# A nanobody on the surface of RelE/StbE

The surface we are looking at combines a helical face with a neighbouring strand and loop near the start of the chain. It belongs to our target, the mRNA interferase RelE/StbE from Pseudomonadota, and a nanobody covers it with CDR1 and CDR3. Every structure and outcome here is computed, with each effect resting on how a prediction rates the interface, and nothing is measured.

The target: MKTYELKFRKNALKEWNRLDATVRRQLSRKLMERLVEPRVESARLSDMPGCYKIKLVASGYRLIYQVIDGELVVLVIAIGKREADAAYRKAHIRLK

The starting nanobody: QVKLEESGGGLVQAGGSLRLSCAASERLFSSILIAWFRQAPGAEREFVAVIRWSSGSTYYADSVKGRFTISRDNAKVTVYLQMNNLKREDTAVYFCAVGLLGSRPRNADEVLYWGQGTQVTVSS

The predicted pose of the binder on its target:
Amino acid sequence: MKTYELKFRKNALKEWNRLDATVRRQLSRKLMERLVEPRVESARLSDMPGCYKIKLVASGYRLIYQVIDGELVVLVIAIGKREADAAYRKAHIRLK
Amino acid sequence: QVKLEESGGGLVQAGGSLRLSCAASERLFSSILIAWFRQAPGAEREFVAVIRWSSGSTYYADSVKGRFTISRDNAKVTVYLQMNNLKREDTAVYFCAVGLLGSRPRNADEVLYWGQGTQVTVSS
């Protein structure tokens, strides 16, 4: 079974480190699942090719990642609360 | 989900040695941290040691430094805890634990998955 390597963009790692422990743990569990099967169609971002989201309903956090199949990498692009689509906007800027 | 199976616990005399194993059910990612915690009767789980799967970097609780060594075998997908010069206060159930890159595995609250535990008893 293939598994993907988890990497963070520098800004996304800063956002990750500022999360409280509960949110970081919840996102970590979902990331572990995505490292086995990263291309989840229901989570695909249509206007950012190769990018997918993880959502935490209770806390309102979202994490955006890019799948790089040739290198077997899941690259975390941005993390933020759903208010004003913060993670989505950050990911758009960072991928330019 | 990662399943962890600890083994190697048992009864050992003070001053003796024991080696614990933690086998993972599936290939571990480079981003994984594997830790050992222990819990004595009536106490909270306490951190013992951690290894970063990708780099092999290690960190130890002060109470076990110089006596315990954490290591890994990539091919067997297994983490070991070599315990030397065992003392009666090392008696506890030892748990293998999984964390992810950026977590703080010295804190039990950041552990993602726990093993079932293996008993270590140090007799005089």

Numbering runs sequentially along each chain, without an antibody scheme. Mutations are always in the nanobody. Each variant is built on and compared with the best design so far, the incumbent.

## Ser30 to Thr, Ser31 to Tyr

This CDR1 pair comes out behind in the prediction. Ser30 originally hydrogen-bonds to target Glu5, and Ser31 to the backbone of target Leu6. Tyrosine may be too bulky beside that strand, but the variant has no reliable pose to inspect.

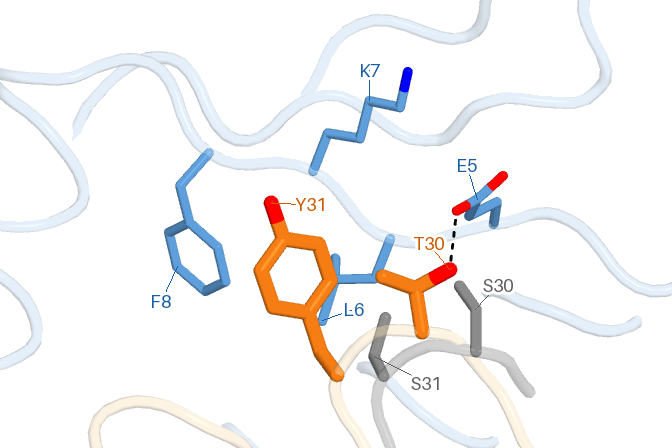
Ser30 to Thr and Ser31 to Tyr near target Glu5 and Leu6, with old side chains gray, new ones orange and target residues blue. These views use one predicted model apiece and draw its polar contacts as dashes; the description keeps to bonds found in a majority of the models.

## Phe29 to Tyr

With this CDR1 mutation, the modelled interaction gets weaker. Phe29 rests against the target's Thr3, Met32 and Leu35. The added hydroxyl may fit poorly on this largely greasy patch, though the variant's placement is uncertain.

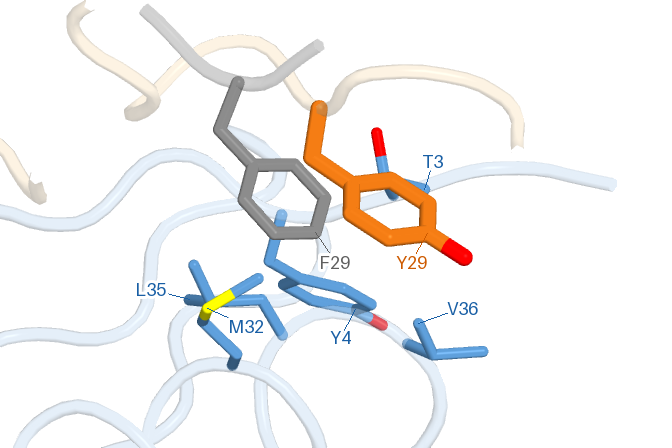
Phe29 to Tyr beside target Thr3, Met32 and Leu35.

## Phe29 to Leu, Arg104 to Asn, Val111 to Ala

Together, these fall behind in the prediction. In CDR3, Arg104 sits near the like-charged target Arg24, and Val111 grazes target Arg25 and Arg29. Removing a repulsion sounds helpful, but without a dependable pose we cannot trace the loss.

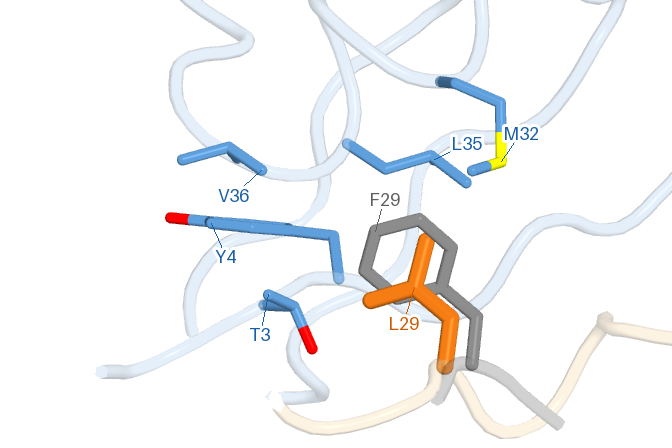
Phe29 to Leu near target Thr3, Met32 and Leu35.

## Phe29 to Leu, Gly102 to Phe

Here the modelled interaction gets stronger, and we have a new incumbent. Leu29 keeps the contacts of Phe29. In CDR3, where glycine only skims the surface, Phe102 lies against target Leu6, Lys7, Phe8 and Leu13, and its backbone hydrogen-bonds to target Trp16. Covering that hydrophobic patch plausibly explains the gain, although neither mutation is tested alone.

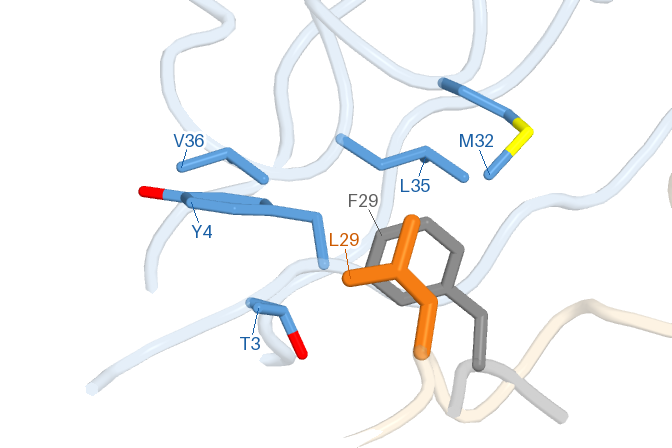
Phe29 to Leu against target Thr3, Met32 and Leu35.

## Leu100 to Tyr, Phe102 to Tyr

The two tyrosines come out far behind in the prediction. Leu100, in CDR3, nestles among target Leu6, Ser28, Leu31 and Met32. Both positions face mostly nonpolar surroundings, where hydroxyls may lack partners, but no trustworthy pose emerges.

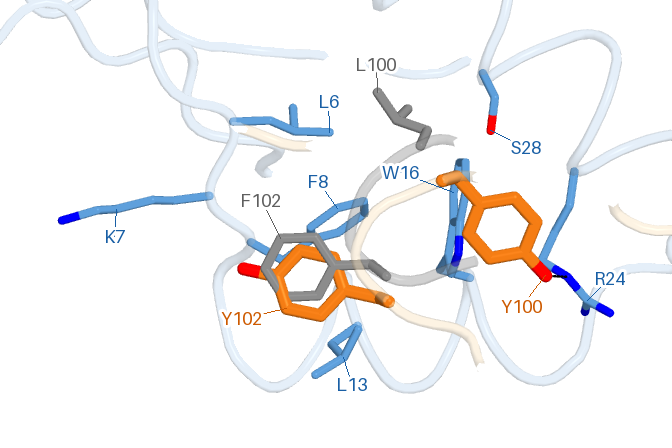
Leu100 to Tyr and Phe102 to Tyr near target Leu6, Phe8, Trp16 and Ser28.

## Leu101 to Ile, Ser103 to Thr, Leu112 to Pro

This CDR3 trio comes out ahead in the prediction and is carried forward. Positions 101 and 103 make little contact before or after. Pro112, like leucine, meets the target helix and hydrogen-bonds through its backbone to Arg29, which the nanobody's Tyr113 now leans on. Proline may stiffen the loop usefully, but the credit is shared.

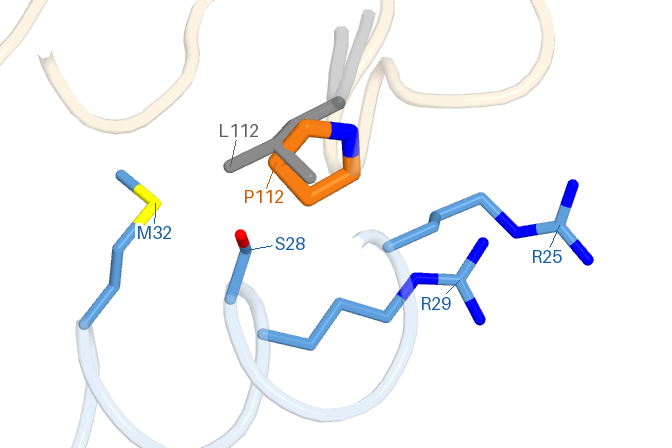
Leu112 to Pro beside target Arg25, Ser28, Arg29 and Met32.

## Glu110 to Leu

The modelled interaction becomes much weaker. Glu110, in CDR3, touches target Ala21 and forms a salt bridge with target Arg24. Leucine cannot pair with that charge, which probably explains the loss, though the variant's pose is unresolved.

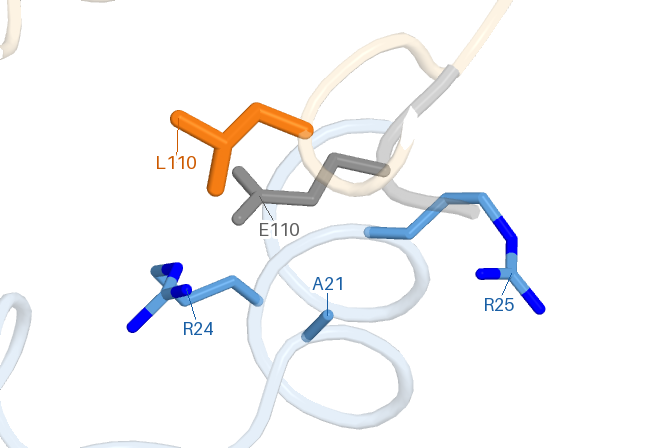
Glu110 to Leu near target Ala21, Arg24 and Arg25.

## Leu29 to Asp

This variant finishes about level in the prediction, so the incumbent stays. Asp29 keeps target Thr3 but loses Met32 and Leu35. Apparently that hydrophobic contact is dispensable in this design.

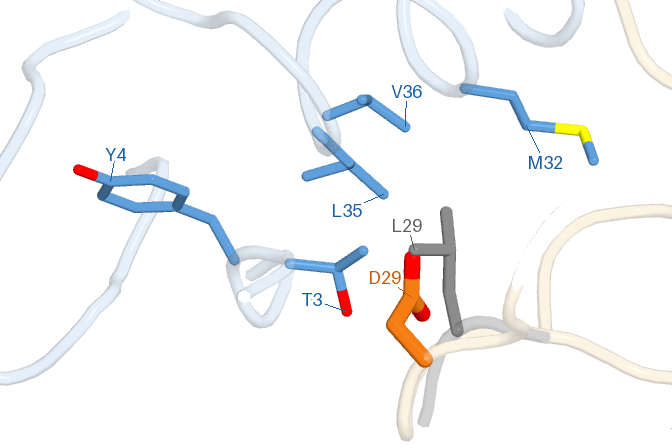
Leu29 to Asp near target Thr3, Met32 and Leu35.

## Leu29 to Ile, Phe102 to Val

The prediction puts this pair behind. Ile29 loses target Met32, while Val102 keeps target Phe8 and Trp16 but gives up Leu6, Leu13 and the backbone hydrogen bond. Valine looks too short to span the patch, though both mutations may contribute.

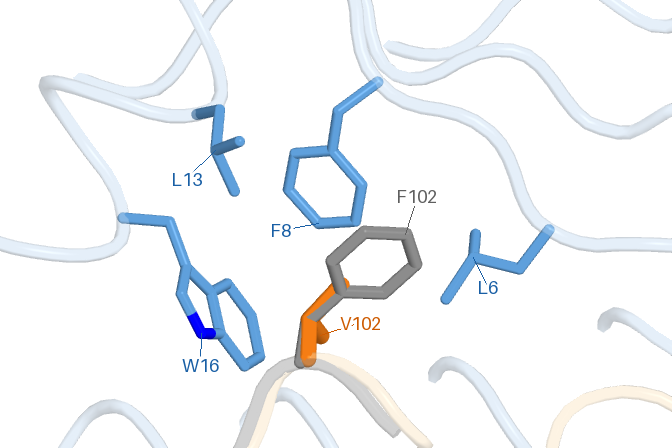
Phe102 to Val beside target Leu6, Phe8, Leu13 and Trp16.

## Leu29 to Asn, Phe102 to Leu, Tyr113 to Glu

With these three, the modelled interaction weakens. Asn29 trades packing for hydrogen bonds to target Thr3 and the Tyr4 backbone. Leu102 no longer reaches target Leu6, and Glu113 exchanges packing on target Arg29 and Met32 for a salt bridge to Arg29. The new polar contacts seem not to repay the lost packing.

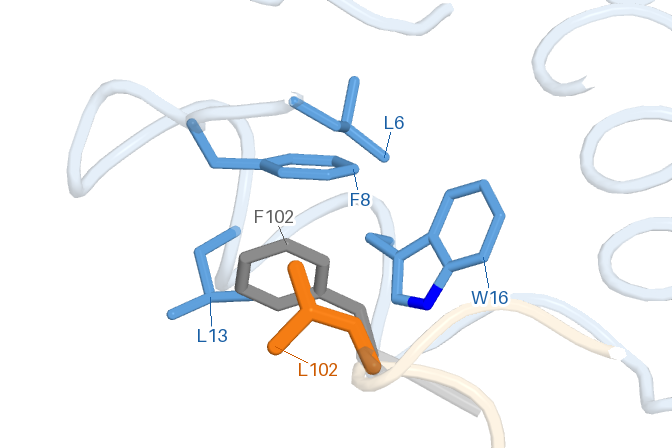
Phe102 to Leu beside target Leu6, Phe8, Leu13 and Trp16.

## Phe102 to Asp, Arg104 to Asp

These aspartates land far behind in the prediction. Asp102 keeps target Phe8 and the backbone bond to Trp16, but loses the leucines. Asp104 drops arginine's hydrogen bond to the target Asn17 backbone and makes no lasting contact. A charge on the hydrophobic patch is a likely cost, though not an isolated one.

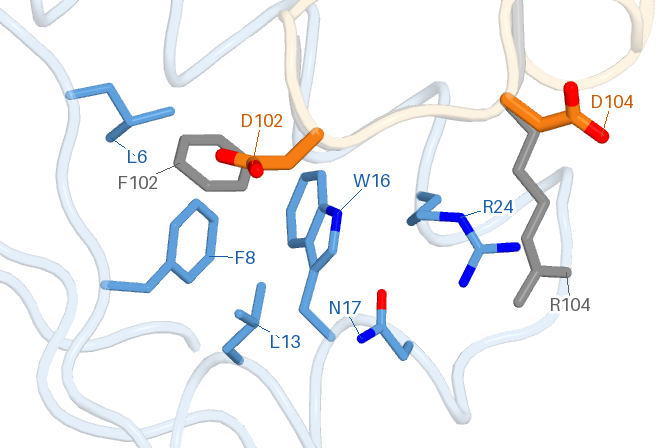
Phe102 to Asp and Arg104 to Asp near target Phe8, Trp16, Asn17 and Arg24.

## Ser31 to His, Arg104 to Lys

The modelled interaction is weaker for this pair. His31 merely brushes the target strand, losing serine's bond to the Leu6 backbone. Lys104 has no stable partner, and Leu100 slips off target Ser28. A small hydroxyl may suit position 31 better than a ring.

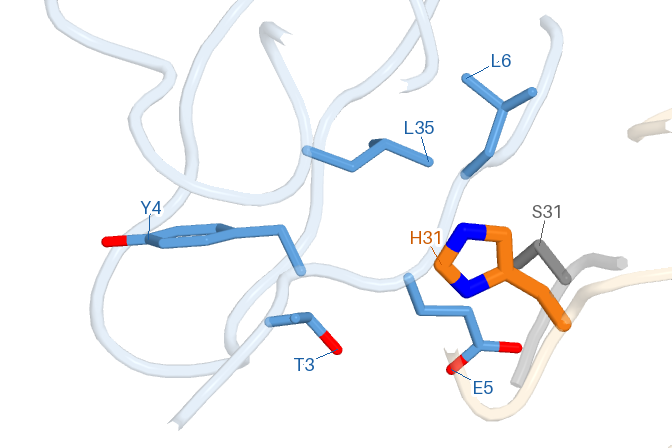
Ser31 to His beside target Glu5 and Leu6.

## Arg104 to Phe

Alone, this mutation comes out behind in the prediction. It removes the like charge near target Arg24, but also the bond to target Asn17, and the ring finds nothing to settle against. A hydrophobic group may simply be left exposed.

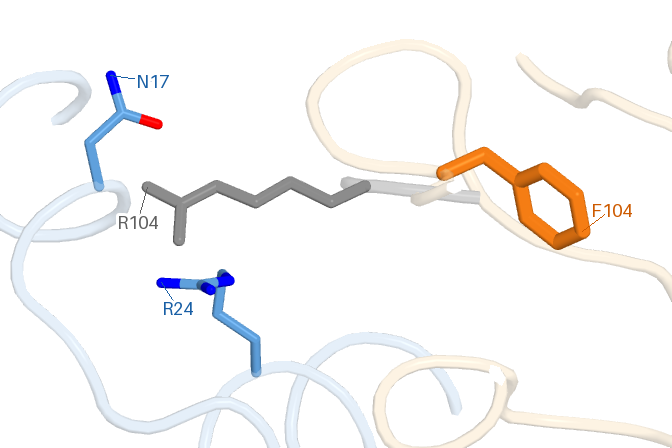
Arg104 to Phe near target Asn17 and Arg24.

## Leu29 to Glu, Val98 to Phe, Tyr113 to Trp

The modelled interaction weakens sharply. All three original residues touch target Met32, so a charge and two larger side chains arrive around one methionine. Crowding is possible, but the pose is too uncertain to tell.

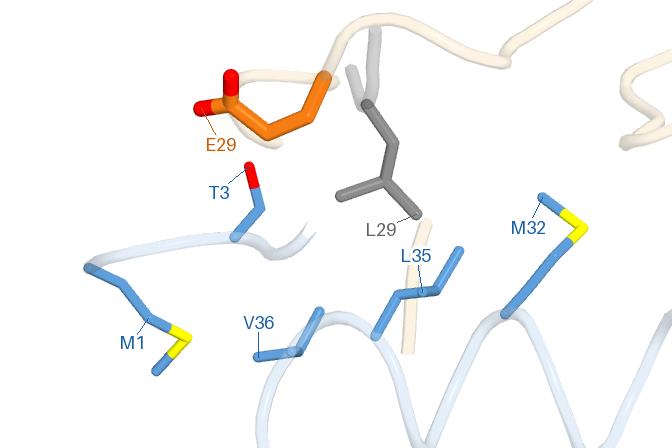
Leu29 to Glu near target Thr3, Met32 and Leu35, with the variant laid onto the earlier design's pose.

## Gly99 to Leu, Arg106 to Thr

This CDR3 pair moves ahead in the prediction and becomes the incumbent. Neither position holds a steady target contact, before or after. Elsewhere, Ile101 now meets target Leu6 and Asn107 meets target Ala21, suggesting an indirect effect on loop shape.

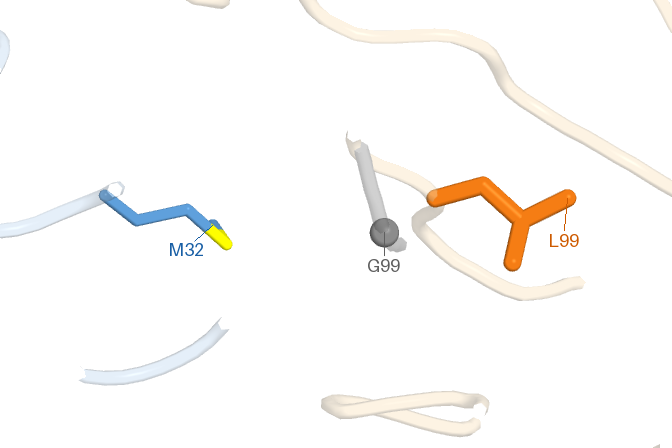
Gly99 to Leu, with target Met32.

## Arg104 to Asp

On this incumbent, the modelled interaction gets stronger, and we keep the mutation. By now Arg104 has no persistent contact, and neither does aspartate. However, Phe102 takes over target Leu6 and Phe8 from Ile101 and regains its backbone bond to Trp16. Less positive charge near an arginine-rich face may help, but the contacts show only the loop rearranging.

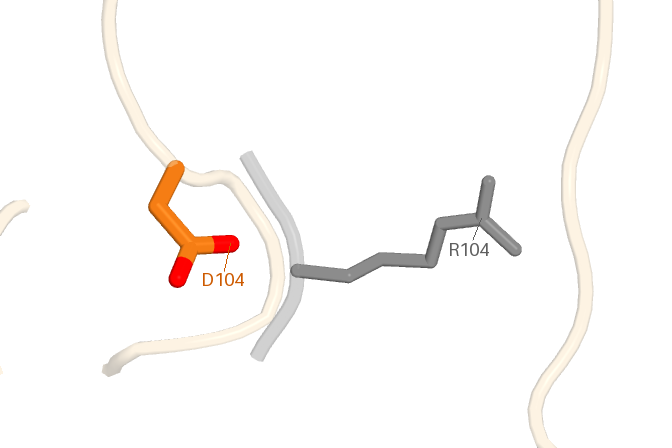
Arg104 to Asp, with the old binder laid onto the new pose and no target residue close enough to draw.

## Val98 to Thr, Leu100 to Lys

This variant trails far behind in the prediction. Val98 only grazes target Met32, whereas Leu100 sits among target Leu6, Leu31 and Met32. Burying a lysine there would probably be costly, but we have neither a credible pose nor a separate test.

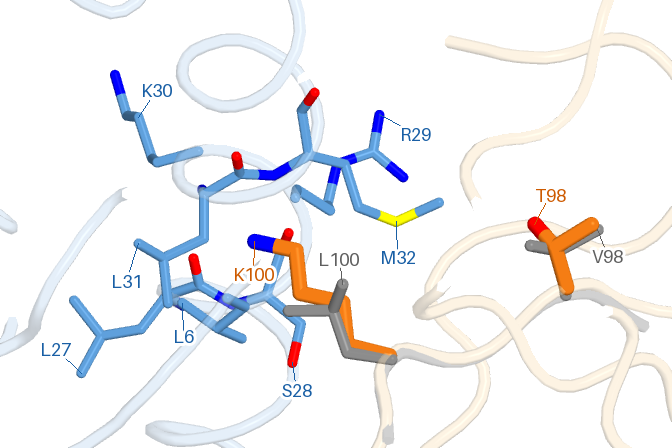
Val98 to Thr and Leu100 to Lys near target Leu6, Leu31 and Met32, with the variant laid onto the earlier design's pose.

## Ile32 to Val, Val111 to Ala

Trimming these side chains strengthens the modelled interaction, giving a new incumbent. Position 32, in CDR1, still just brushes target Met32, and position 111 does the same with target Arg25. The contacts do not explain the gain.

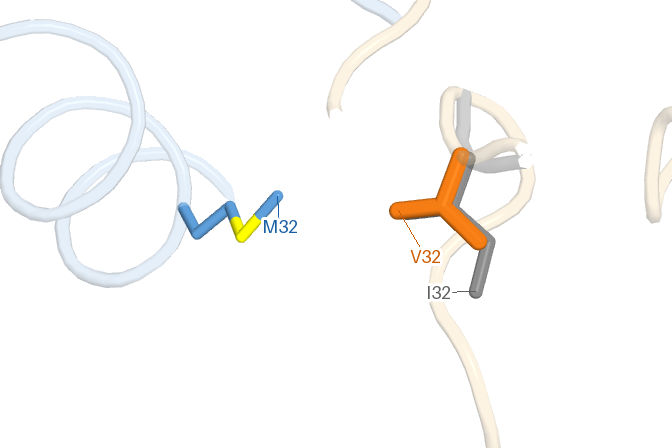
Ile32 to Val beside target Met32.

## Phe102 to Gly, Pro112 to Leu

Restoring these starting residues leaves the variant far behind in the prediction. Both keep their backbone hydrogen bonds, but Gly102 abandons target Leu6, Phe8 and Leu13, and Tyr113 comes away from target Arg29 and Met32. New contacts from Val32, Ile101 and Thr103 apparently cannot compensate.

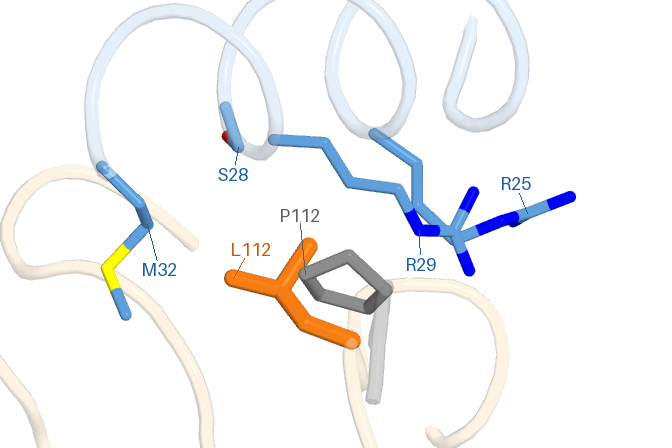
Pro112 to Leu beside target Arg25, Ser28, Arg29 and Met32.

## What this target wants

The best design is the incumbent completed by Ile32 to Val and Val111 to Ala. It comes out far ahead of the start in the prediction, with a confidently modelled interface. It also carries Leu29, Leu99, Ile101, Phe102, Thr103, Asp104, Thr106 and Pro112.

Its sequence: QVKLEESGGGLVQAGGSLRLSCAASERLLSSVLIAWFRQAPGAEREFVAVIRWSSGSTYYADSVKGRFTISRDNAKVTVYLQMNNLKREDTAVYFCAVLLIFTDPTNADEAPYWGQGTQVTVSS

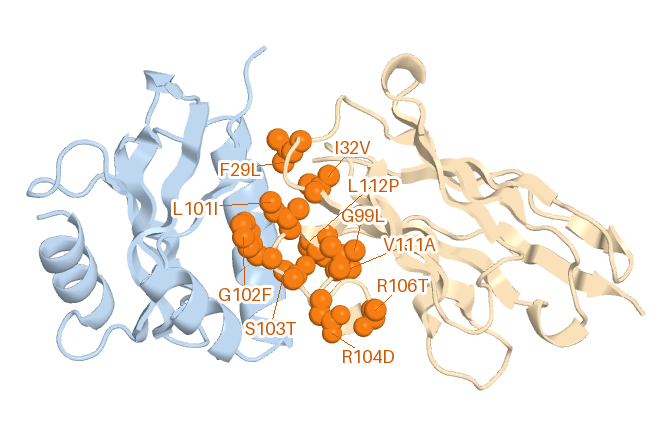
The final complex, with the target pale blue, the nanobody pale orange and side chains that differ from the start as orange spheres.

The predictions favor a hydrophobic centre in CDR3: leucine at 100 against target Leu6, Leu31 and Met32, and a phenylalanine ring at 102 across target Leu6, Phe8 and Leu13. Along the target's arginine-rich helix, they favor an acid at 110 to pair with Arg24, with Pro112 and Tyr113 covering Arg29 and Met32. Backbone hydrogen bonds from nanobody positions 102, 109 and 112 accompany this packing.

In CDR1, the favored designs keep a small serine at 31 for the target's Leu6 backbone. Position 29 is more forgiving, accepting leucine or aspartate, though tyrosine loses ground. At 104, aspartate helps in the later design without a steady contact.

The predictions argue against losing the charge at 110 or putting phenylalanine at 104. They also discourage polar or charged replacements at 100 and 102, and shrinking 102, although that evidence comes from combined mutations.